Replacements in a nanobody against a Corallincola STAS/SEC14 domain protein

The target was a STAS/SEC14 domain-containing protein from Corallincola.

Target sequence: MEPHGYVELSWHDQLLTVIANESFNCEGIEQGVAQSVTAIEHRACDEFVRLEVLGEQVMTTRQGIELITAHYRWCLQHGAKAIAVVSPNANMFGHLFESLSVEPRFGIFKNQQQALVWLEQHLSTPSA

Starting nanobody, numbered sequentially along the chain: EVQLVESGGGLVQPGGSLRLSCTTSTSDLTLFAMGWYRQAPGKQRELVASIVTSRFKKYADSMKGRFTISRDNARNTVFLEMNNLTTEDTAVYYCNAELIDRGAYLHNYWGQGTQVTVSS

Predicted structure:
Amino acid sequence: MEPHGYVELSWHDQLLTVIANESFNCEGIEQGVAQSVTAIEHRACDEFVRLEVLGEQVMTTRQGIELITAHYRWCLQHGAKAIAVVSPNANMFGHLFESLSVEPRFGIFKNQQQALVWLEQHLSTPSA
Amino acid sequence: EVQLVESGGGLVQPGGSLRLSCTTSTSDLTLFAMGWYRQAPGKQRELVASIVTSRFKKYADSMKGRFTISRDNARNTVFLEMNNLTTEDTAVYYCNAELIDRGAYLHNYWGQGTQVTVSS
């Protein structure tokens, strides 16, 4: 089945931003995960934080949520100090990502500026 | 719909400095990744710098150490400080706003540009 769903990734210093604005099938999630792994493996920084910006129309399957959850855990094992999901549907994603609720480096937010402040708190202060 | 107005361009001698400003019509600049791009005659538009927060910035390799991007969220304004200018920096400089929470390609706003000319 052809991948459906598309992400945009960008780096700003230690921030990886991932933007999605449409629904995903599992093949689309797998493609986005592959893009993310490539971006992380080729990064210029040792430690980073991840901002996941999900538009109002973003939906996926239960299997898709499991794939994303596994990828977020992979990120935390590969240099991510924190992951923030921002969505107008934050309550829904709180339920869908319930298995990550015990992870202090994972947060879900309705307010993007609040998420960015929270992410910054997980990074080391620049050395003198 | 977001309107962007650049200012601060002009003629400067090599080794000189300029500060570009971009004033936006948005009520909340924090929703955007703000950027500066430039285009010299006969060349493609290229990224100069981009900013998400004061902590999270991006610079094109050729600008590192010479240019500084910053933002004043209270005034809805983005700045580009350019130092040690050379004739290779001559271009029209464009302000860009990318709406982070709606997908980059749908809500990418551009100013009309300001000319920077470095000439002895």
């Amino acid at each position: 089945m052809e991948p459906h769903g598309y992400v945009e990734l960008s780096w700003h210093d230690q921030l990886l931003t991932v933007i999605a604005n449409e629904s995903f099938n599992c093949e689309g999630i797998e493609q986005g995960v592959a893009q993310s792994v490539t971006a992380i493996e080729h990064r210029a920084c040792d430690e980073f934080v991840r901002l996941e910006v999900l538009g109002e129309q973003v939906m996926t399957t239960r299997q898709g949520i499991e794939l994303i959850t596994a990828h977020y855990r992979w990120c935390l094992q590969h240099g991510a100090k924190a992951i923030a999901v921002v969505s107008p549907n934050a309550n829904m994603f709180g339920h869908l990502f319930e298995s990550l609720s015990v992870e202090p480096r994972f947060g879900i937010f309705k307010n993007q500026q609040q998420a960015l402040v929270w992410l910054e708190q997980h990074l080391s202060t620049p050395s003198a | 719909e977001v309107q962007l107005v650049e200012s601060g361009g002009g003629l400067v001698q090599p080794g000189g400095s300029l500060r570009l400003s971009c004033t936006t019509s948005t009520s909340d600049l924090t929703l955007f990744a703000m950027g500066w791009y430039r285009q010299a005659p006969g060349k493609q538009r290229e990224l100069v710098a981009s900013i998400v927060t004061s902590r999270f910035k991006k610079y094109a390799d050729s600008m590192k150490g010479r240019f500084t991007i910053s933002r004043d969220n209270a005034r809805n304004t983005v700045f580009l400080e350019m130092n040690n200018l050379t004739t290779e920096d001559t271009a029209v400089y464009y302000c860009n706003a990318e709406l982070i929470d709606r997908g980059a390609y749908l809500h990418n706003y551009w100013g009309q540009g300001t000319q920077v000319t470095v000439s002895s």

All structures and all changes in binding described here were computed predictions, and none was checked by experiment.

1. The first mutant combined V52I in CDR2 with R102N in CDR3, and predicted affinity rose. Like the valine before it, Ile52 lay against target His12 and Leu116, although it no longer reached Leu15. Arg102 had only grazed target Asn21, whereas Asn102 formed a backbone-to-backbone hydrogen bond with Gly55 and rested on Pro88. Elsewhere, the backbone of binder Ala104 bonded to Asn21, and binder Glu98 was no longer close to the like-charged Glu8 of the target. A better-seated CDR3 may explain the gain, but the effects of the two replacements could not be separated. Both entered the parent sequence.

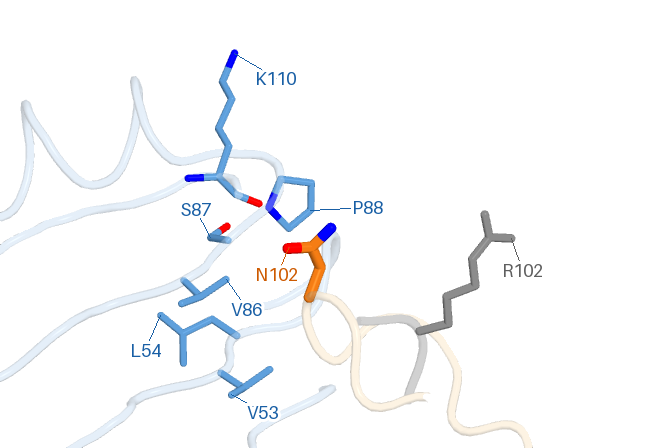
R102N near target Leu54, Val86 and Pro88, with the old binder overlaid on the new pose, the old side chain in gray, the new one in orange and target residues in blue. Each close-up shows one of several predicted models, with close polar atoms joined by dashes; only those that persist from model to model count as bonds in the text.

2. With I100E in CDR3, predicted affinity rose again. In the parent, Ile100 made only marginal contact with target Ile19, Val53 and Gln112. Glu100 instead hydrogen-bonded to Gln112, whose amide is a natural donor for a carboxylate. CDR1 also gained contacts, Thr30 with target Gln112 and Phe32 with Thr17 and Leu51. Binder Thr53 lost Leu116, Asn102 lost Pro88, and the bond from Ala104 to Asn21 disappeared. Exchanging a loosely placed hydrophobic group for a polar one with a partner apparently outweighed these losses, and I100E was carried forward.

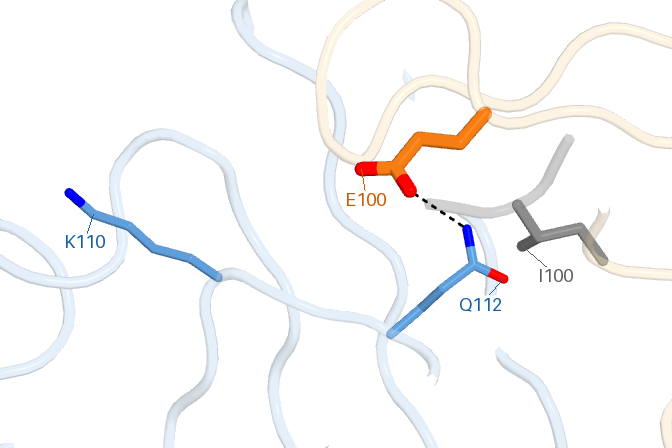
I100E beside target Lys110 and Gln112, with the old binder overlaid on the new pose.

3. Pairing T30D in CDR1 with A104F in CDR3 left predicted affinity about the same. Thr30 had rested against target Gln112, which Asp30 only brushed. Ala104 had scarcely met target Gly55, while the much larger Phe104 spread over Val86, Ser87, Pro88 and Lys110. The added aromatic surface brought no net benefit, either because it was worth little or because the change at position 30 offset it. Neither replacement was kept.

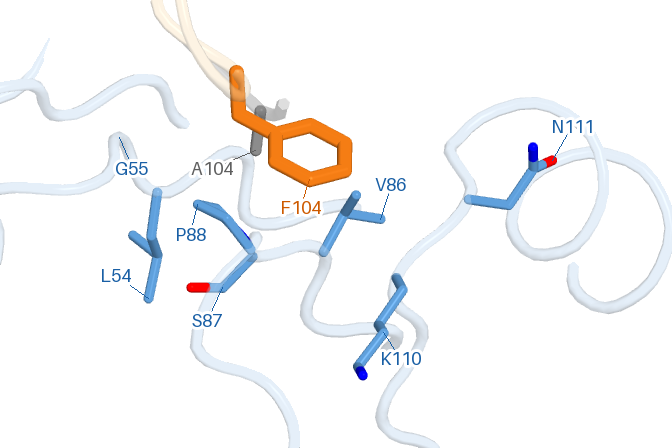
A104F with target Val86, Ser87, Pro88 and Lys110.

4. Y105R in CDR3 made no appreciable difference to predicted affinity. Arginine lay against target Asn21 just as tyrosine had, suggesting that this contact did not require an aromatic ring. Binder Gly103 gained a main-chain hydrogen bond with target Glu56, while Thr30 slipped away from Gln112. The parent sequence kept its tyrosine.

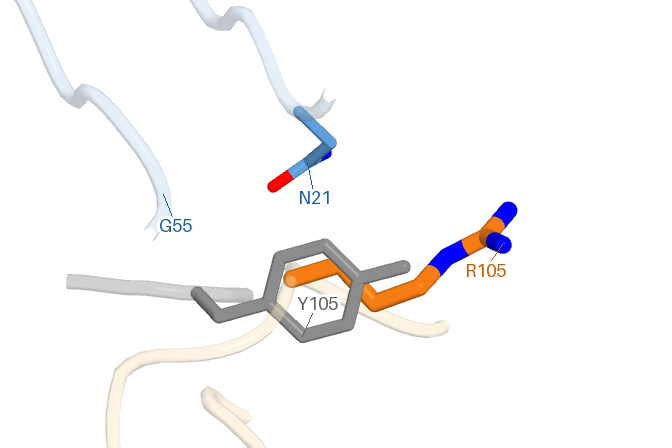
Y105R next to target Asn21 and Gly55.

5. Predicted affinity fell with K58Q in CDR2. Both lysine and glutamine leaned on target His12, and the only contact lost was the one between binder Thr30 and Gln112. That loss had also occurred with Y105R at no apparent cost, so the contacts did not explain the decline. Lysine's positive charge may have mattered near a target strand followed by the acidic Asp13, but this was only a conjecture. Lys58 stayed.

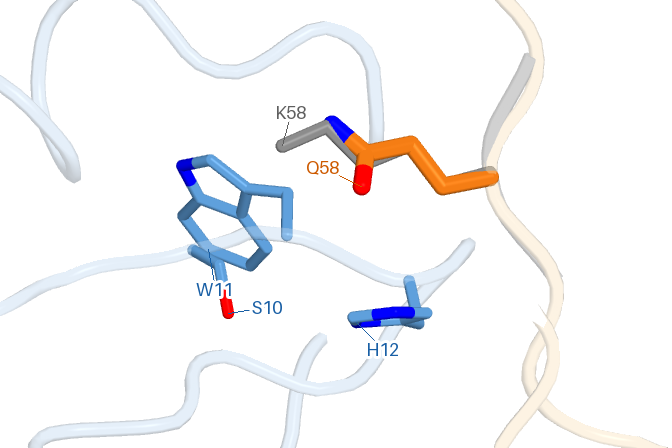
K58Q alongside target Ser10, Trp11 and His12.

6. The CDR2 replacement F56L caused a large fall in predicted affinity. Phe56 had bridged His12 and Leu15, on the target's strands, and Leu116, Glu120 and Leu123, in and just beyond a helix. Leucine retained only Leu15 and Glu120. The neighboring binder residue Arg55 also lost its hydrogen bond to Gln14 and its contact with Glu120, and Phe32 traded Thr17 for Leu116. Hydrophobicity alone was evidently insufficient: the broad, flat ring probably both filled this site and helped to position Arg55. The mutant was discarded.

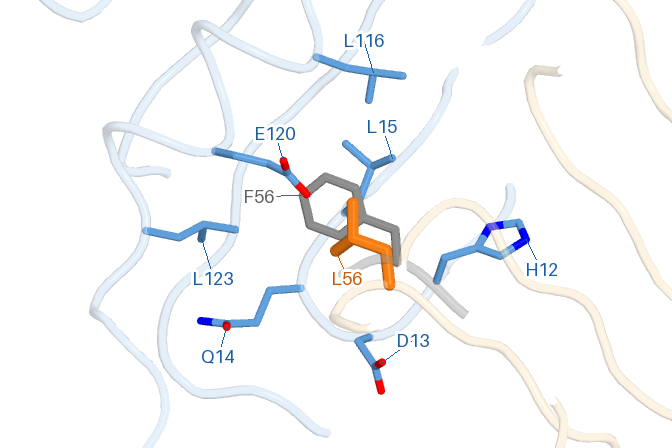
F56L among target His12, Leu15, Leu116, Glu120 and Leu123.

7. For R55L, also in CDR2, predicted affinity fell steeply. Arg55 had hydrogen-bonded to target Gln14 and to the backbone of Ser124, while lying along Glu120, Leu123 and Pro126. Leucine is shorter and has no side-chain donors, and it contacted only Glu120. Binder Phe32 lost Thr17 as well. The site seemed to need arginine's reach and hydrogen bonding, with its positive charge perhaps also suiting the nearby Glu120. Arg55 remained in the parent sequence.

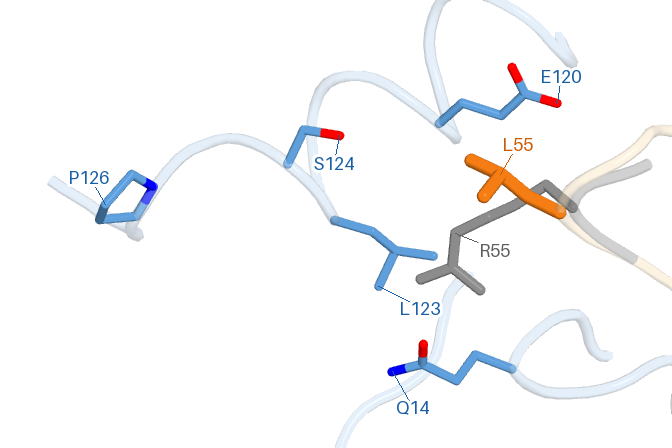
R55L with target Gln14, Glu120, Leu123, Ser124 and Pro126.

8. When L106R was introduced into CDR3, predicted affinity held roughly steady. Leu106 had covered target Ile19 and Val53, hydrophobic residues on the strands. Arg106 kept Ile19 but gave up Val53, and binder Thr30 lost Gln112. The aliphatic stem of arginine could plausibly stand in for part of a leucine, which would explain why a charged residue was tolerated here. The replacement was not adopted.

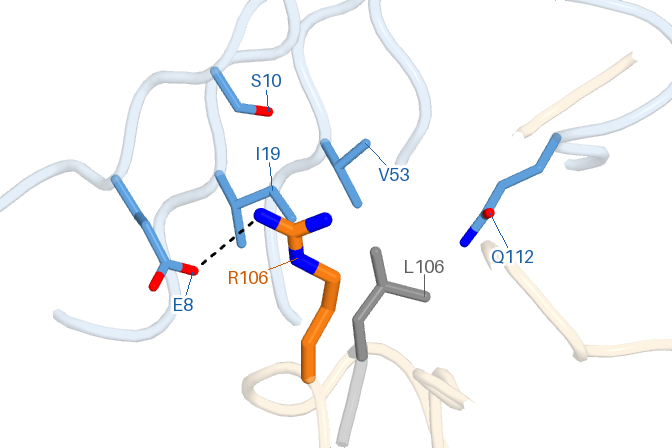
L106R near target Glu8, Ile19 and Val53.

9. A mutant carrying both F56L and K58R in CDR2 showed a sharp fall in predicted affinity. Leu56 again held only Leu15 and Glu120 of the target residues that phenylalanine had covered, and Arg55 again lost Gln14 and Glu120. Arg58 added target Trp11 to the His12 contact that lysine had made. In CDR1, the Leu31 backbone bonded to Gln113 and Phe32 reached Leu116, while Thr30 left Gln112. Since F56L alone had been very costly, it was probably responsible here too. K58R did not rescue it, and its own effect remained unknown. The parent sequence was unchanged.

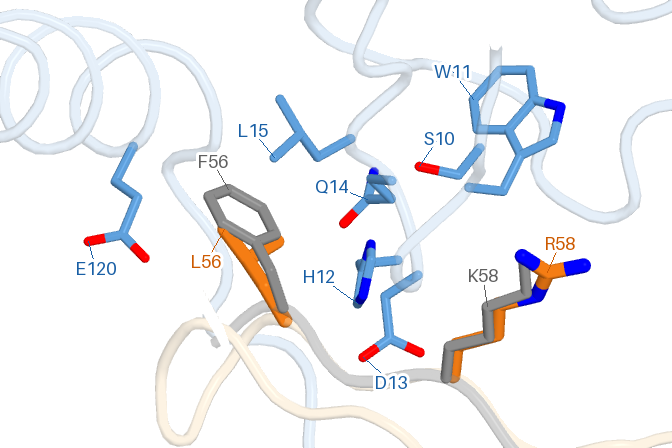
F56L and K58R with target Trp11, His12, Leu15 and Glu120.

10. T30S in CDR1 together with Y105H in CDR3 lowered predicted affinity. Ser30, lacking threonine's methyl group, left target Gln112 and only skimmed Gln113. Where Tyr105 had lain against target Asn21, His105 bonded to it through the binder's backbone. Binder Phe32 also lost Thr17. Smaller side chains may have made for a looser fit, but the fall could not be assigned to either replacement. Both were dropped.

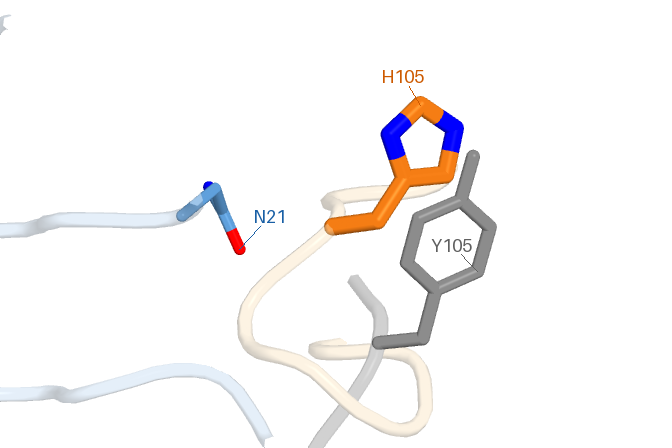
Y105H beside target Asn21, with the old binder overlaid on the new pose.

11. A104G in CDR3 raised predicted affinity. Alanine had been in slight contact with target Gly55, and glycine made similarly faint contacts with Val53, Leu54, Gly55 and Pro88. The clearer changes were on either side of it: binder Gly103 formed a backbone-to-backbone hydrogen bond with target Glu56, and Tyr105 bonded to the backbone of Gln57. Glycine can adopt backbone angles that are unfavorable for other residues, and it probably let the loop settle against this stretch of the target. This was consistent with the bulky Phe104 having brought no net gain in its double mutant. A104G joined the parent sequence.

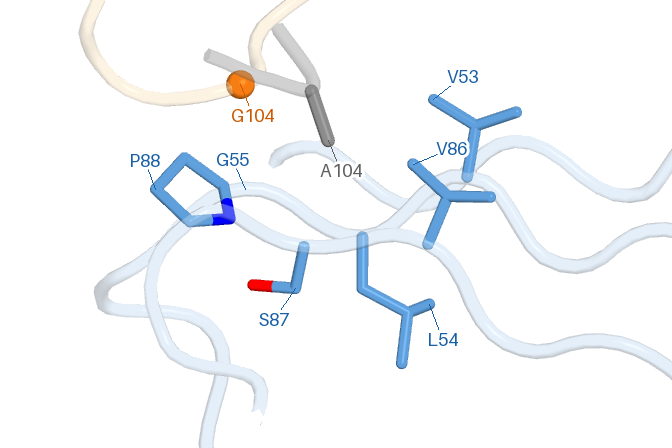
A104G close to target Val53, Leu54, Gly55 and Pro88.

12. Combining I52L in CDR2 with L106S in CDR3 made predicted affinity fall markedly. Ile52 had touched both His12 and Leu116 of the target, but its isomer leucine reached only His12. Leu106 had covered Ile19 and Val53 and bonded through its backbone to Asn21, whereas Ser106 merely grazed Asn21. Binder Thr30 and Glu100 both lost Gln112. Phe32 gained Ile19 and a backbone bond to Gln112, and Tyr105 came to rest on Gln57, but these did not compensate. Hydrophobic contact was lost at both replaced sites, so either or both could have caused the fall. Neither was retained.

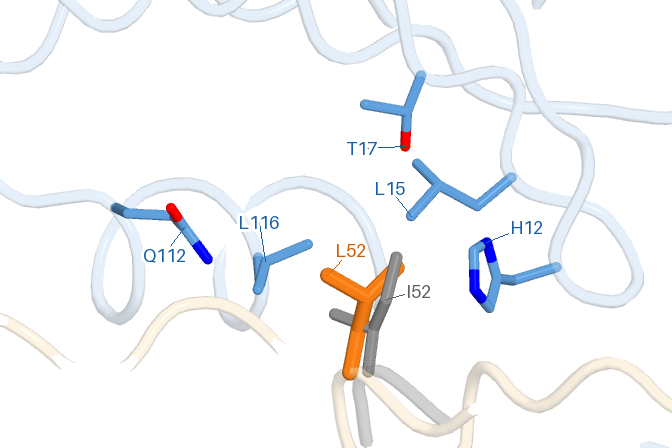
I52L with target His12, Leu15 and Leu116.

13. Predicted affinity was essentially unchanged by G103R in CDR3. Arg103 preserved glycine's main-chain hydrogen bond with target Glu56, and added both side-chain contact and a salt bridge to that residue. An exposed ion pair often yields little, because both partners shed water and a long side chain loses freedom, and that may have been the case here. The parent sequence kept Gly103.

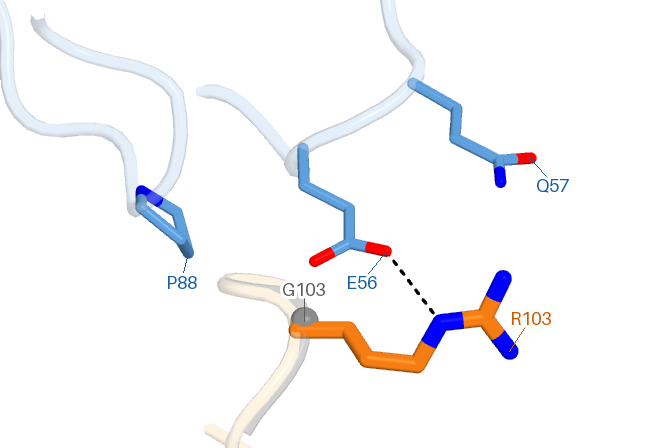
G103R next to target Glu56, Gln57 and Pro88.

14. The CDR3 replacement L106G brought a fall in predicted affinity. Gly106 made no persistent contact with the target, giving up leucine's hold on Ile19 and Val53 and the backbone bond to Asn21. Binder Tyr105 partly took over, bonding to Asn21 through its backbone and meeting Val53 and Leu54, but it lost its bond to the Gln57 backbone. Nothing replaced the contact with Ile19, which even arginine had preserved. That pointed to the need for a side chain able to cover this residue, and Leu106 stayed.

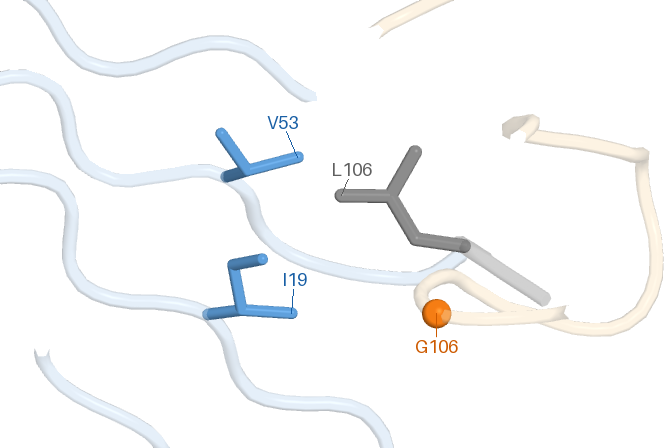
L106G opposite target Ile19 and Val53.

15. With E98W in CDR3, predicted affinity neither rose nor fell appreciably. Glu98 had hardly reached target Ile19, while tryptophan sat against it, and binder Thr30 lost Gln112. Removing the negative charge might have seemed useful given the target's Glu8, but that close approach had already been relieved in the first mutant. Extra cover for Ile19 may also have been redundant with Leu106 present. Glu98 was left in place.

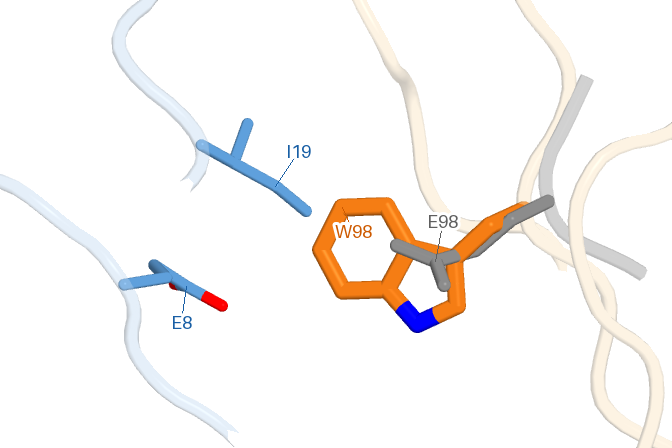
E98W near target Glu8 and Ile19.

16. L106V in CDR3 gave about the same predicted affinity as the parent sequence. The shorter valine lost target Val53 but kept Ile19 and the backbone bond to Asn21, and binder Phe32 also came into contact with Ile19. A pattern emerged at position 106: leucine, arginine and valine all reached Ile19 and fared alike, whereas glycine and serine did not and appeared in mutants predicted to bind more weakly. Contact with Val53 from this position seemed dispensable. L106V was not carried forward.

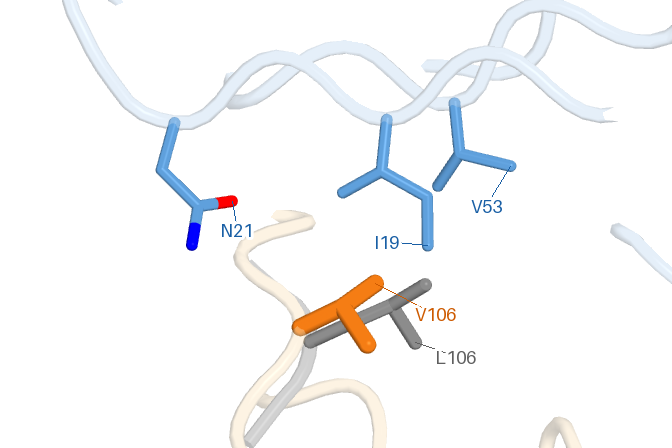
L106V with target Ile19, Asn21 and Val53.

17. The CDR3 pair E100S and Y105S had little net effect on predicted affinity. Ser100 hydrogen-bonded to target Gln112 as glutamate had, suggesting that the bond mattered more than the negative charge. Tyr105 had contacted target Asn21 and Gly55 and bonded to the Gln57 backbone, while Ser105 engaged only Asn21, adding a hydrogen bond to it. Binder Thr30 lost Gln112. Small polar residues seemed adequate at both positions, at least in combination, but the parent sequence was kept.

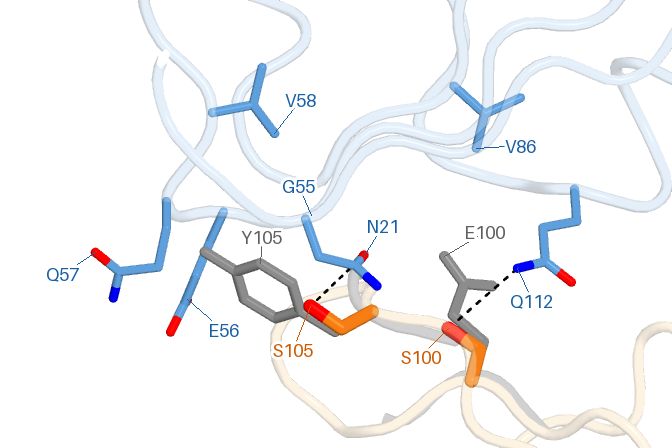
E100S and Y105S with target Asn21, Gly55, Gln57 and Gln112.

The best design overall was the mutant from step 11, which carried V52I, I100E, R102N and A104G. Its predicted affinity was far higher than that of the starting nanobody, and its interface was modelled with confidence.

Final sequence: EVQLVESGGGLVQPGGSLRLSCTTSTSDLTLFAMGWYRQAPGKQRELVASIITSRFKKYADSMKGRFTISRDNARNTVFLEMNNLTTEDTAVYYCNAELEDNGGYLHNYWGQGTQVTVSS

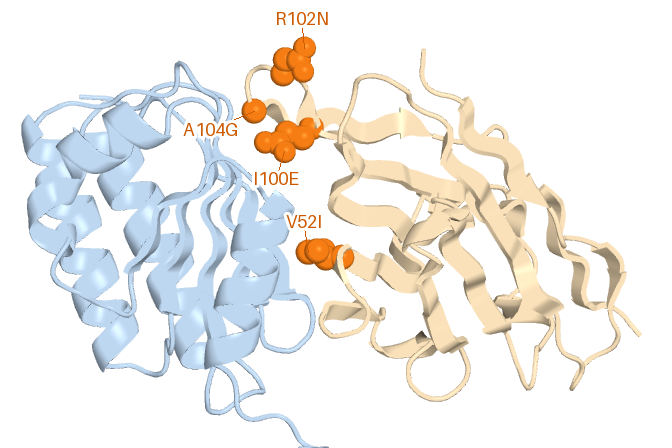
The whole final complex, with the target in pale blue, the binder in pale orange and the side chains that differ from the start as orange spheres.

The predictions favored a binder anchored by CDR2. Position 56 called for an aromatic ring, as Phe56 spanned target His12, Leu15, Val49, Leu116, Glu120 and Leu123. Position 55 called for a long hydrogen-bond donor, with Arg55 reaching Gln14 and the Ser124 backbone. Lysine was preferred to glutamine at position 58. Around them, the final model had binder Ile52 against His12 and Leu116, Ser50 bonded to His12 and the Lys57 backbone bonded to Asp13. In CDR1, Phe32 covered target Thr17, Leu51, Val53 and Gln112, although neither it nor Ser50 or Lys57 was ever replaced.

In CDR3, the predictions favored a polar side chain at position 100 to bond with target Gln112, glycine at 104 so that the loop could meet the backbone of Glu56 and Gln57, and enough aliphatic side chain at 106 to cover Ile19. Positions 98, 103 and 105 were more permissive, and added bulk or a new salt bridge there earned no predicted gain. The changes to avoid were leucine at 55 or 56, glutamine at 58, and shrinking residue 106 until it no longer reached Ile19.